The target was asparaginase.

Target sequence: MPVPRGGRRSARGSGGPTLQAESQSEATSVKITVICTGGTIDKDYSCDLGGYNFEVGEPAVKRVLDRLRSVNFQYEVHSVVRKDSLDMTPEDRQAIAQACRECVDDRILVTHGTDTMLETAAVLSAIGGKTIVMTGAMRPEKFADSDAQFNFGLAVGALNVLPPGVYVAMSGRVYPWNRCRKDRRTEMFVESQG

Starting antibody Fv: VH: EVQLVQSGAEVKKPGESLKISCKGSGYDFIFYEIGWVRQMPGKGLEWMGIIVPLNSYIRYSPSFQGQVTISADKSITTAYLQWSSLKASDTAMYYCARSSNPIPSEGNFLWGQGTLVTVSS VL: DIVMTQTPLSSPVTLGQPASISCRSSQSVLTSFGHTWLSWLQQRPGQPPRLLIYEASKRASGVPDRFSGSGAGTDFTLKISRVEAEDVGVYYCMQDLDYPITFGGGTKVEIK

Here is the predicted structure of the unmutated complex.
């Protein structure tokens, strides 16, 4: 036994030797794989020639997670594509799907540009046995008024509770991928079904 | 090559039914709105409605609600415009068009070649 | 419904001279995220409409640079810097921000 726990060290020395409780909590950690593909969520200014270019940069999710002092889940972050979703090719979408298929974890968060998010979602929908939640942002994560951190939290929450399938976590809602659309006027994701 | 190919011209009598088609190719059909536009002889363009083939979301112009049926068959990448009972006033050119929503990059409003419908007694 | 008002109705133009077409929308076609859902279409005689300009000022692929669009808010203009014989036809402005999608009444451009 240790050991002593800090506040109980003095008590430990007198008493008994064994604690059994700690091993249980560590065995139940949730693991999430984050697949990053670019989009507005990842846009940043690049200042390499005396002018500023506003372009897709490093995955925003790394900054969001690094700033959190504690989360009760394990994660890996993989950058697969770094493009606006309008620039993606079918090959890019297949690479994203392949990364999801190769992932050991059942819970996958995909960050993606919003304009063609559903095209990638359709490709991912052929993957069985995994809960895949797609999200992005209408404003770059670097902006103080960004929706990015809110959308990350929404997507993580959805991963904790949803059955296998592909979902979109945007605009304060979580939709099955094929039951939503991006509305022109508001540029929000809204329910869409026939 | 991205294309919308419409069914051929139709000559019909009042009271007959009709279904015309618009086949999309060269792009991922289910993610783009397909709209229908009427052009009466010598007149301008009138939007009739749209369908999003992915989830069968349909929106009609108020002027055409209840007058026509819009549908799609995803498996053959085809949208349809249908009348249950034609009127002589349905004589017009009918276009399908792919909308640029939600992809704004070129505003890529691609048009079919048109289907002439003539309804005469 | 957003009403699109287009002027003039007819624009006879001497070959090689400019043409200018105005379109006014009854409400703004600008989104809060900065997209302007205003397009210009060309319809040559006997042909389907063709996209010339989207987002008020962006030329579609394959459209000659003599075509330009401008404007903001509710007032928009299509200009042809030097009219050529192939430019004969009817031009429409169109908004696709809100349903129903609506068109201007058309402007017939012809060589006089």
């Amino acid at each position: 036994m240790p050991v002593p726990r800090g506040g109980r060290r003095s008590a430990r020395g007198s008493g008994g030797p064994t604690l059994q409780a700690e091993s249980q909590s560590e065995a139940t950690s949730v693991k999430i794989t984050v697949i990053c593909t670019g989009g507005t969520i990842d846009k940043d200014y690049s200042c390499d020639l005396g002018g500023y270019n506003f372009e897709v940069g490093e995955p925003a999710v790394k900054r969001v997670l690094d700033r959190l002092r504690s989360v009760n889940f394990q994660y890996e972050v993989h950058s697969v594509v770094r493009k606006d979703s309008l620039d993606m090719t079918p090959e890019d979408r297949q690479a994203i799907a392949q990364a999801c298929r190769e992932c050991v974890d059942d819970r996958i968060l995909v960050t993606h540009g919003t304009d063609t998010m559903l095209e990638t979602a359709a490709v991912l929908s052929a993957i069985g046995g995994k809960t895949i939640v797609m999200t992005g942002a209408m404003r770059p994560e670097k902006f103080a008024d960004s929706d990015a951190q809110f959308n990350f939290g929404l997507a993580v929450g959805a991963l904790n509770v949803l059955p296998p399938g592909v979902y979109v976590a945007m605009s304060g809602r979580v939709y099955p991928w094929n039951r939503c659309r991006k509305d022109r006027r508001t540029e929000m994701f809204v329910e869409s079904q026939g | 090559e991205v294309q919308l190919v419409q069914s051929g011209a139709e000559v019909k009598k009042p009271g007959e039914s009709l279904k015309i088609s618009c086949k999309g190719s060269g792009y991922d059909f289910i993610f783009y709105e397909i709209g229908w536009v009427r052009q009466m002889p010598g007149k301008g363009l009138e939007w009739m409605g749209i369908i999003v083939p992915l989830n069968s979301y349909i929106r009609y112009s108020p002027s055409f609600q209840g007058q026509v049926t819009i549908s799609a068959d995803k498996s053959i990448t085809t949208a349809y415009l249908q009348w249950s009972s034609l009127k002589a006033s349905d004589t017009a050119m009918y276009y399908c068009a792919r909308s640029s929503n939600p992809i704004p990059s070129e505003g890529n409003f691609l048009w079919g070649q048109g289907t002439l419908v003539t309804v005469s007694s | 419904d957003i009403v699109m008002t287009q002027t003039p109705l007819s624009s006879p133009v001497t070959l090689g001279q400019p043409a200018s077409i105005s379109c006014r929308s009854s409400q703004s076609v600008l989104t809060s995220f900065g997209h302007t859902w205003l397009s210009w279409l060309q319809q040559r005689p006997g042909q389907p409409p063709r996209l010339l300009i989207y987002e008020a000022s962006k030329r579609a692929s394959g459209v000659p640079d003599r075509f330009s669009g401008s404007g903001a808010g509710t007032d928009f203009t299509l200009k042809i810097s030097r009219v050529e014989a192939e430019d004969v036809g009817v031009y429409y402005c169109m908004q696709d921000l809100d349903y129903p999608i609506t068109f201007g009444g058309g402007t017939k451009v012809e060589i006089k």

Nothing was measured in a laboratory: every structure and every effect on binding was a computational prediction.

## Step 1: H:V52F

The first swap was H:V52F (H: and L: mark the binder's heavy and light chains, target residues have no prefix, and each chain is numbered sequentially). This CDR-H2 valine had no consistent contact with the target. As a result of the swap, predicted affinity was gained, and the variant became the incumbent, the best design so far.

H:F52 packed against R181, and H:N55 acquired a hydrogen bond to the C180 backbone. The larger ring probably reached an arginine surface that valine was too short to cover.

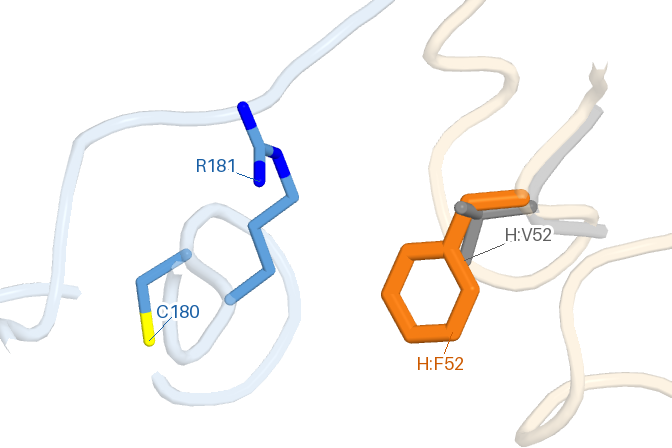
H:V52F is shown with the old side chain in gray, the new one in orange, and target residues C180 and R181 in blue. Only one of the repeated predictions is pictured each time, with dashes for its possible hydrogen bonds; the text counts only contacts that most of the models share.

## Step 2: L:Y99F

In CDR-L3, L:Y99F removed the hydroxyl from a tyrosine that hydrogen-bonded to R184. In silico, affinity declined relative to the incumbent, and the swap was dropped.

The phenylalanine found no lasting contact. Elsewhere, H:N55 lost its bond to C180, and H:R59 lay near the similarly charged R181. The hydroxyl was apparently what made this aromatic residue useful.

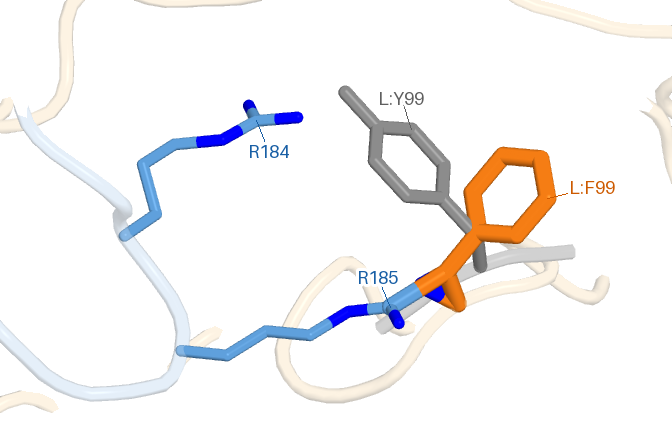
L:Y99F is shown with target residues R184 and R185.

## Step 3: H:F31M and L:D96T

H:F31M replaced a CDR-H1 ring that rested on the helical residues L118, E119 and A122. L:D96T replaced a CDR-L3 aspartate that held R184 through a salt bridge and a backbone hydrogen bond. With both included, the binder was predicted to underperform the incumbent by a wide margin, and neither was kept.

The variant could not be placed reliably on the target. Losing the flat ring, the negative charge or both could have been responsible.

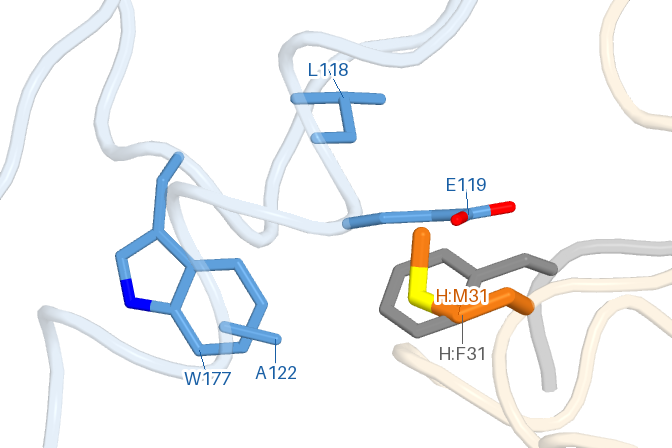
H:F31M is shown with target residues L118, E119, A122 and W177.

## Step 4: H:I103A and L:F33L

H:I103A shortened a CDR-H3 residue that touched L86, while L:F33L replaced a CDR-L1 ring lying against M138 and E187. Predicted binding after the pair was stronger, and both entered the incumbent.

H:A103 only grazed D115. L:L33 retained both partners, reached R139 and used its backbone to hydrogen-bond to E187. Removing the ring may have let CDR-L1 settle closer, although neither swap was tested alone.

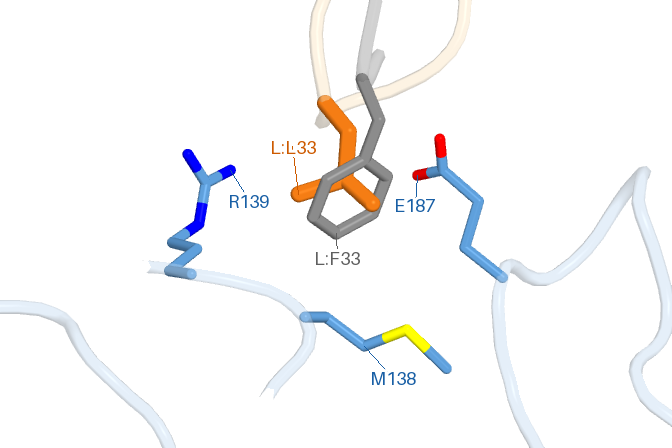
L:F33L is shown with target residues M138, R139 and E187.

## Step 5: H:S99N

H:S99N enlarged a CDR-H3 serine that, in the incumbent, only brushed R184. In the modelled complex, this was an affinity-neutral change, so serine stayed.

The asparagine made no persistent contact, and giving up such a faint one apparently cost little.

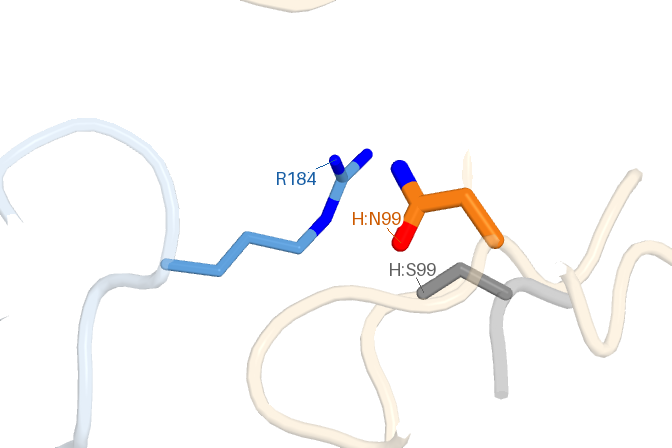
H:S99N is shown with target residue R184.

## Step 6: L:L97Y

L:L97Y replaced a CDR-L3 leucine that leaned on R185. Predicted affinity was neither gained nor lost as a result, and the incumbent stood.

Tyrosine leaned on the same arginine, suggesting that leucine already supplied the useful packing surface.

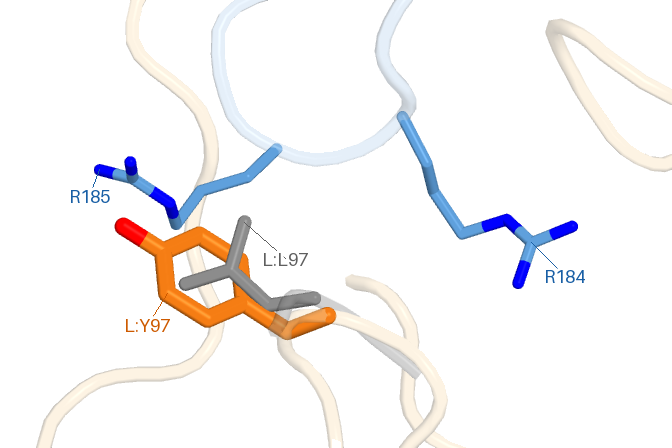
L:L97Y is shown with target residues R184 and R185.

## Step 7: H:F31V

H:F31V put a small branched side chain in place of the ring covering L118, E119 and A122. Computed affinity fell far below the incumbent's, and phenylalanine was retained.

Valine touched L118 and E119 but missed A122. H:Y32 now packed against and hydrogen-bonded to E119, and H:D28 no longer sat near that like charge. However, H:N55 lost its bond to C180, and L:L33 lost contact with R139. The helix seemed to need a broad ring, as hydrophobicity alone did not suffice. That reading also fitted the methionine variant of step 3.

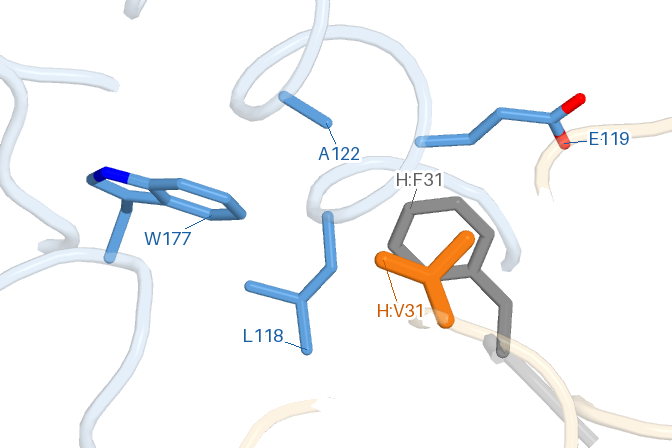
H:F31V is shown with target residues L118, E119, A122 and W177.

## Step 8: H:Y32F, H:N55L, H:S105K and L:L33F

H:N55L replaced a CDR-H2 asparagine that hydrogen-bonded to N178, C180, S192 and G194, mostly at their backbones, and packed against S192 and Q193. H:Y32F altered a residue that skimmed E119, and H:S105K one with no regular partner. L:L33F reverted the leucine touching M138, R139 and E187. As long as all four were included, the binder was expected to trail far behind the incumbent, and the set was discarded.

No dependable binding arrangement emerged. Leucine cannot reproduce an amide's hydrogen bonds, which made H:N55L a plausible cause, but its effect was not isolated.

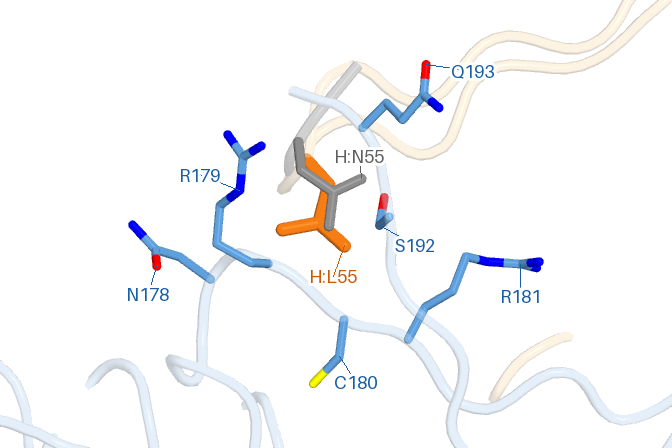
H:N55L is shown with target residues including N178, C180, S192 and Q193.

## Step 9: H:N101L and L:S32G

H:N101L changed a CDR-H3 residue with no stable contact. L:S32G changed a CDR-L1 serine that hydrogen-bonded to R139 and E187 through its backbone and to E187 through its hydroxyl. Modelled binding after these swaps was weaker, and the incumbent remained.

H:L101 packed against R184, while L:G32 kept only the bond to R139. The lost E187 bonds or a nonpolar group crowding R184 might have mattered in this setting, but the two could not be separated.

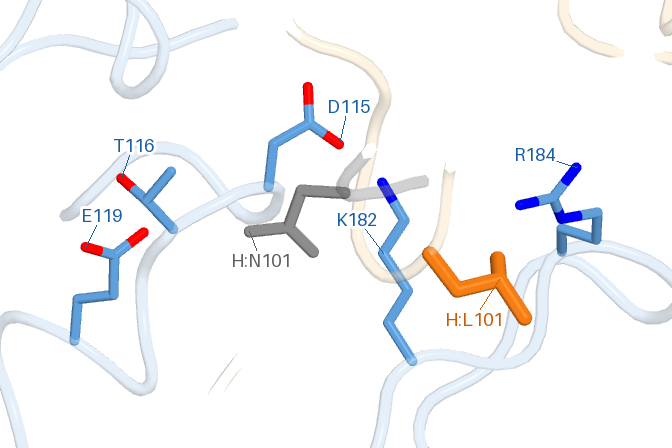
H:N101L is shown with target residues D115, T116, E119, K182 and R184.

## Step 10: H:S56D

H:S56D added a negative charge at a CDR-H2 serine in marginal contact with G194. The change was predicted to be affinity-neutral and was not adopted.

Aspartate touched G194 just as lightly, so the position was probably too peripheral for its charge to matter.

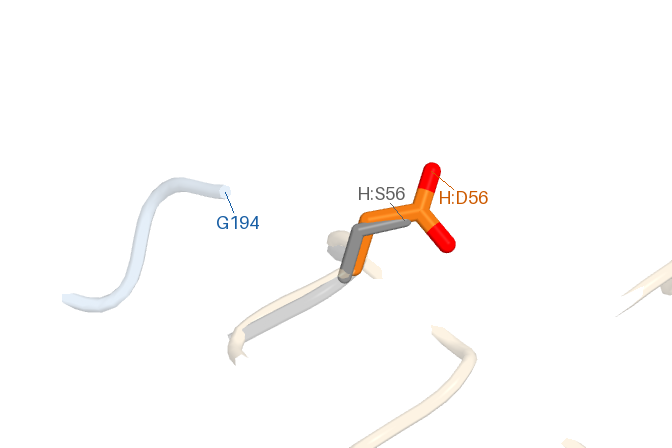
H:S56D is shown with target residue G194.

## Step 11: H:P102N

H:P102N replaced a CDR-H3 proline that sat against K182. The swap brought a gain in predicted affinity and joined the incumbent.

Asparagine packed against D115 and hydrogen-bonded to its backbone. The H:A103 backbone also bonded to D115, and H:N101 took over the K182 contact, although L:D96 lost its salt bridge to R184. Exchanging a rigid proline for a polar residue likely let CDR-H3 pair with this target loop.

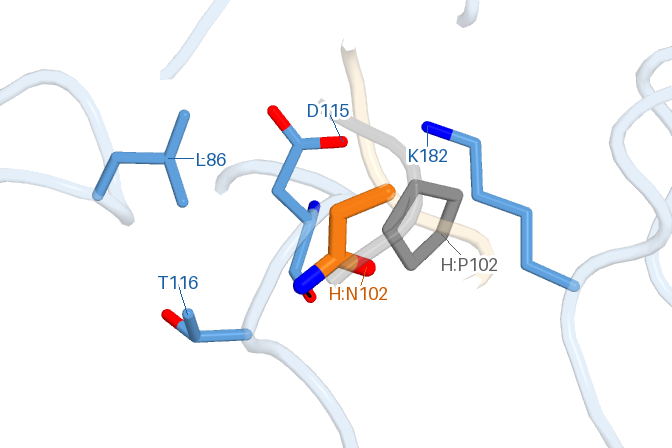
H:P102N is shown with target residues L86, D115, T116 and K182.

## Step 12: H:E33D, L:S32G, L:L33R and L:I101F

H:E33D shortened a CDR-H1 glutamate salt-bridged to R184, and L:I101F enlarged a CDR-L3 isoleucine that scarcely reached that arginine. L:S32G removed a serine hydrogen-bonded to E187, and L:L33R replaced the leucine on M138, R139 and E187. In silico, affinity improved over the incumbent, and all four were carried forward.

H:D33 formed its salt bridge with R181 instead. Around R184, L:F101 added packing, H:S99 made a hydrogen bond and L:D96 recovered its salt bridge. L:R33 kept the contacts with M138 and E187, whereas L:G32 only grazed E187. H:Y57 gained packing on S192 but lost its hydrogen bond to R181, H:N55 released C180, and H:N101 no longer packed against K182.

Giving both R181 and R184 an acidic partner may have outweighed these losses, though no single swap could be credited. L:S32G, also present in step 9, might simply have been tolerated.

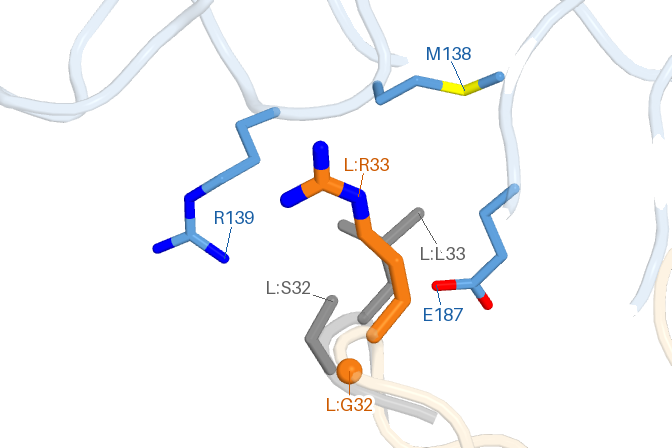
L:L33R and L:S32G are shown with target residues M138, R139 and E187.

## Step 13: H:F52L and L:L97Y

H:F52L replaced the ring that by now touched both L118 and R181, and L:L97Y again replaced the leucine on R185. With this pair included, the binder was predicted to underperform the incumbent, which was left unchanged.

H:L52 kept R181 but missed L118, while L:Y97 stayed on R185. The H:D33 salt bridge disappeared, as did hydrogen bonds from H:S99 to R184 and from H:N55 to the S192 backbone. Bonds from H:N55 to C180 and H:Y57 to R181 returned. Because L:L97Y alone had been neutral in an earlier background, losing the H:F52 ring was the likelier cause, in keeping with step 1.

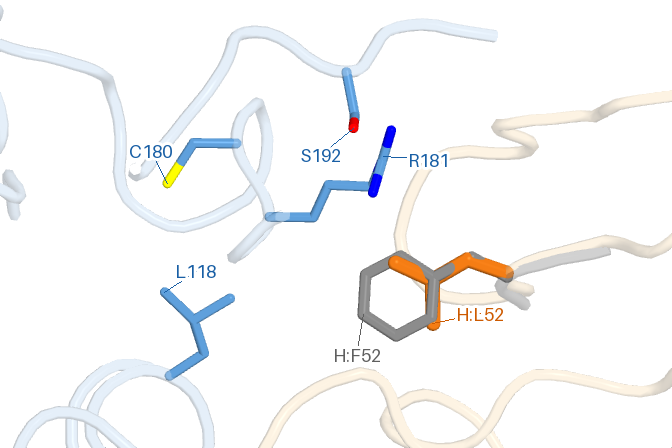
H:F52L is shown with target residues L118, C180, R181 and S192.

## Step 14: H:F31R, H:D33Q, H:L54R and L:T31H

H:F31R put a charge in place of the ring on L118, E119 and A122, and H:L54R did likewise for the CDR-H2 leucine on W177 and N178. H:D33Q neutralized the partner of R181, and L:T31H replaced a CDR-L1 threonine that packed against and hydrogen-bonded to E187. Predicted binding afterward was far weaker, and none was kept.

The modelled complex was too uncertain to reveal new contacts. Adding arginines at two hydrophobic contacts while removing an acid probably suited this arginine-rich site poorly, but each swap's share was unknown.

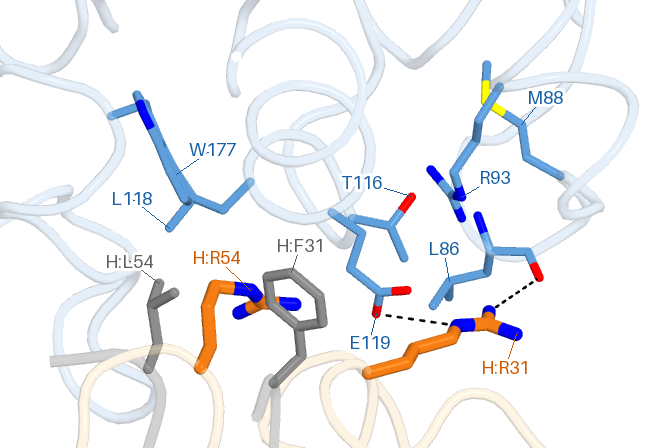
H:F31R and H:L54R are shown with target residues including L118, E119 and W177.

## Step 15: H:Y57T

H:Y57T removed a CDR-H2 ring that lay against R181 and S192. For the computed complex, the swap was affinity-neutral, and tyrosine stayed.

Threonine hydrogen-bonded to S192 and the Q193 backbone, and L:L97 gained contact with R184. These additions may have offset the lost packing.

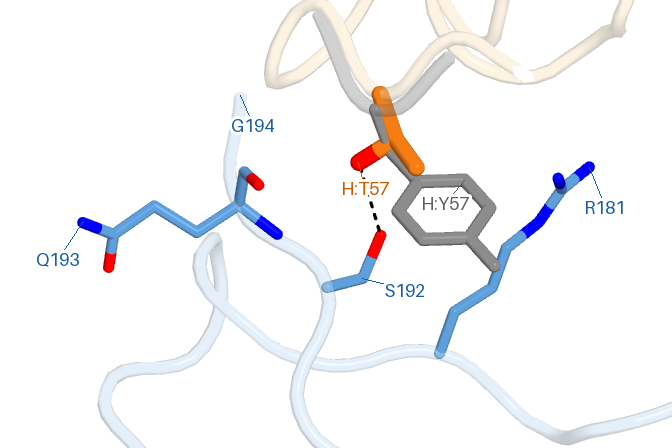
H:Y57T is shown with target residues R181, S192, Q193 and G194.

## Step 16: H:N101P

H:N101P replaced a CDR-H3 asparagine in glancing contact with R181, K182 and R184. It produced neither a gain nor a loss in predicted affinity and was set aside.

Proline packed against R181. The amide therefore seemed dispensable, and the new contact of little net value.

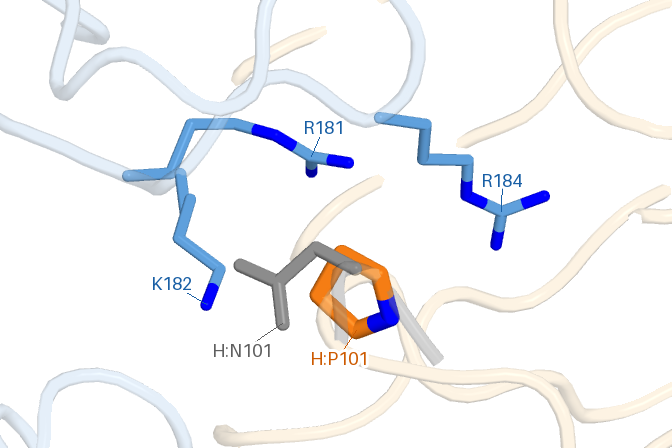
H:N101P is shown with target residues R181, K182 and R184.

## Step 17: H:N102S

H:N102S shortened the asparagine that touched D115 and hydrogen-bonded to its backbone. In silico, affinity was on par with the incumbent, which kept its asparagine.

Serine preserved both interactions, and L:R33 gained a hydrogen bond to T40. Either small hydrogen-bond donor appeared able to serve the D115 backbone.

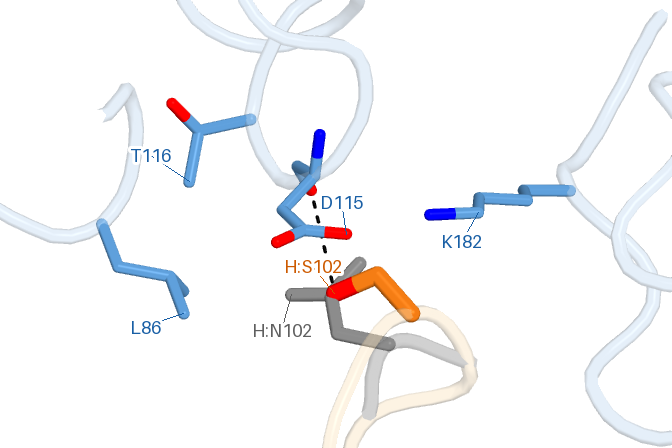
H:N102S is shown with target residues L86, D115, T116 and K182.

## The resulting design

The best design was the incumbent established in step 12, with far stronger predicted binding than the start. Relative to that start, it carried H:E33D, H:V52F, H:P102N, H:I103A, L:S32G, L:F33R and L:I101F.

Final sequence: VH: EVQLVQSGAEVKKPGESLKISCKGSGYDFIFYDIGWVRQMPGKGLEWMGIIFPLNSYIRYSPSFQGQVTISADKSITTAYLQWSSLKASDTAMYYCARSSNNAPSEGNFLWGQGTLVTVSS VL: DIVMTQTPLSSPVTLGQPASISCRSSQSVLTGRGHTWLSWLQQRPGQPPRLLIYEASKRASGVPDRFSGSGAGTDFTLKISRVEAEDVGVYYCMQDLDYPFTFGGGTKVEIK

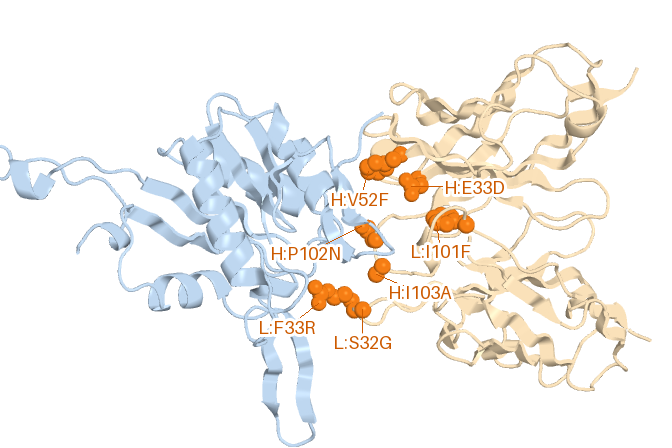
The whole final complex is shown with the target in pale blue, the binder in pale orange, and side chains that differ from the start as orange spheres.

The predictions favored aromatic rings at H:F31, over L118, E119 and A122, and at H:F52, against L118 and R181. They also favored a small polar donor, H:N102 or H:S102, facing the D115 backbone. The target's arginines were met by acids, with H:D33 on R181, L:D96 on R184 and L:D98 on R185. Near R184, the hydroxyl of L:Y99 mattered when tested, and L:F101 supplied packing.

The favored design also held the amide of H:N55 among the target's loop backbones, hydrophobic H:L54 on W177, polar L:T31 on E187, and the long side chain of L:R33 on M138 and E187. Support for these residues, like that for the acids and L:F101, came only from contacts or grouped swaps.

H:S56, H:Y57, H:S99, H:N101 and L:L97 each tolerated a substitution without predicted benefit. The predictions argued against shrinking H:F31 or H:F52, removing the L:Y99 hydroxyl, and using combinations that stripped away the H:N55 amide or an arginine's acidic partner, or put positive charges on the hydrophobic contacts of H:F31 and H:L54.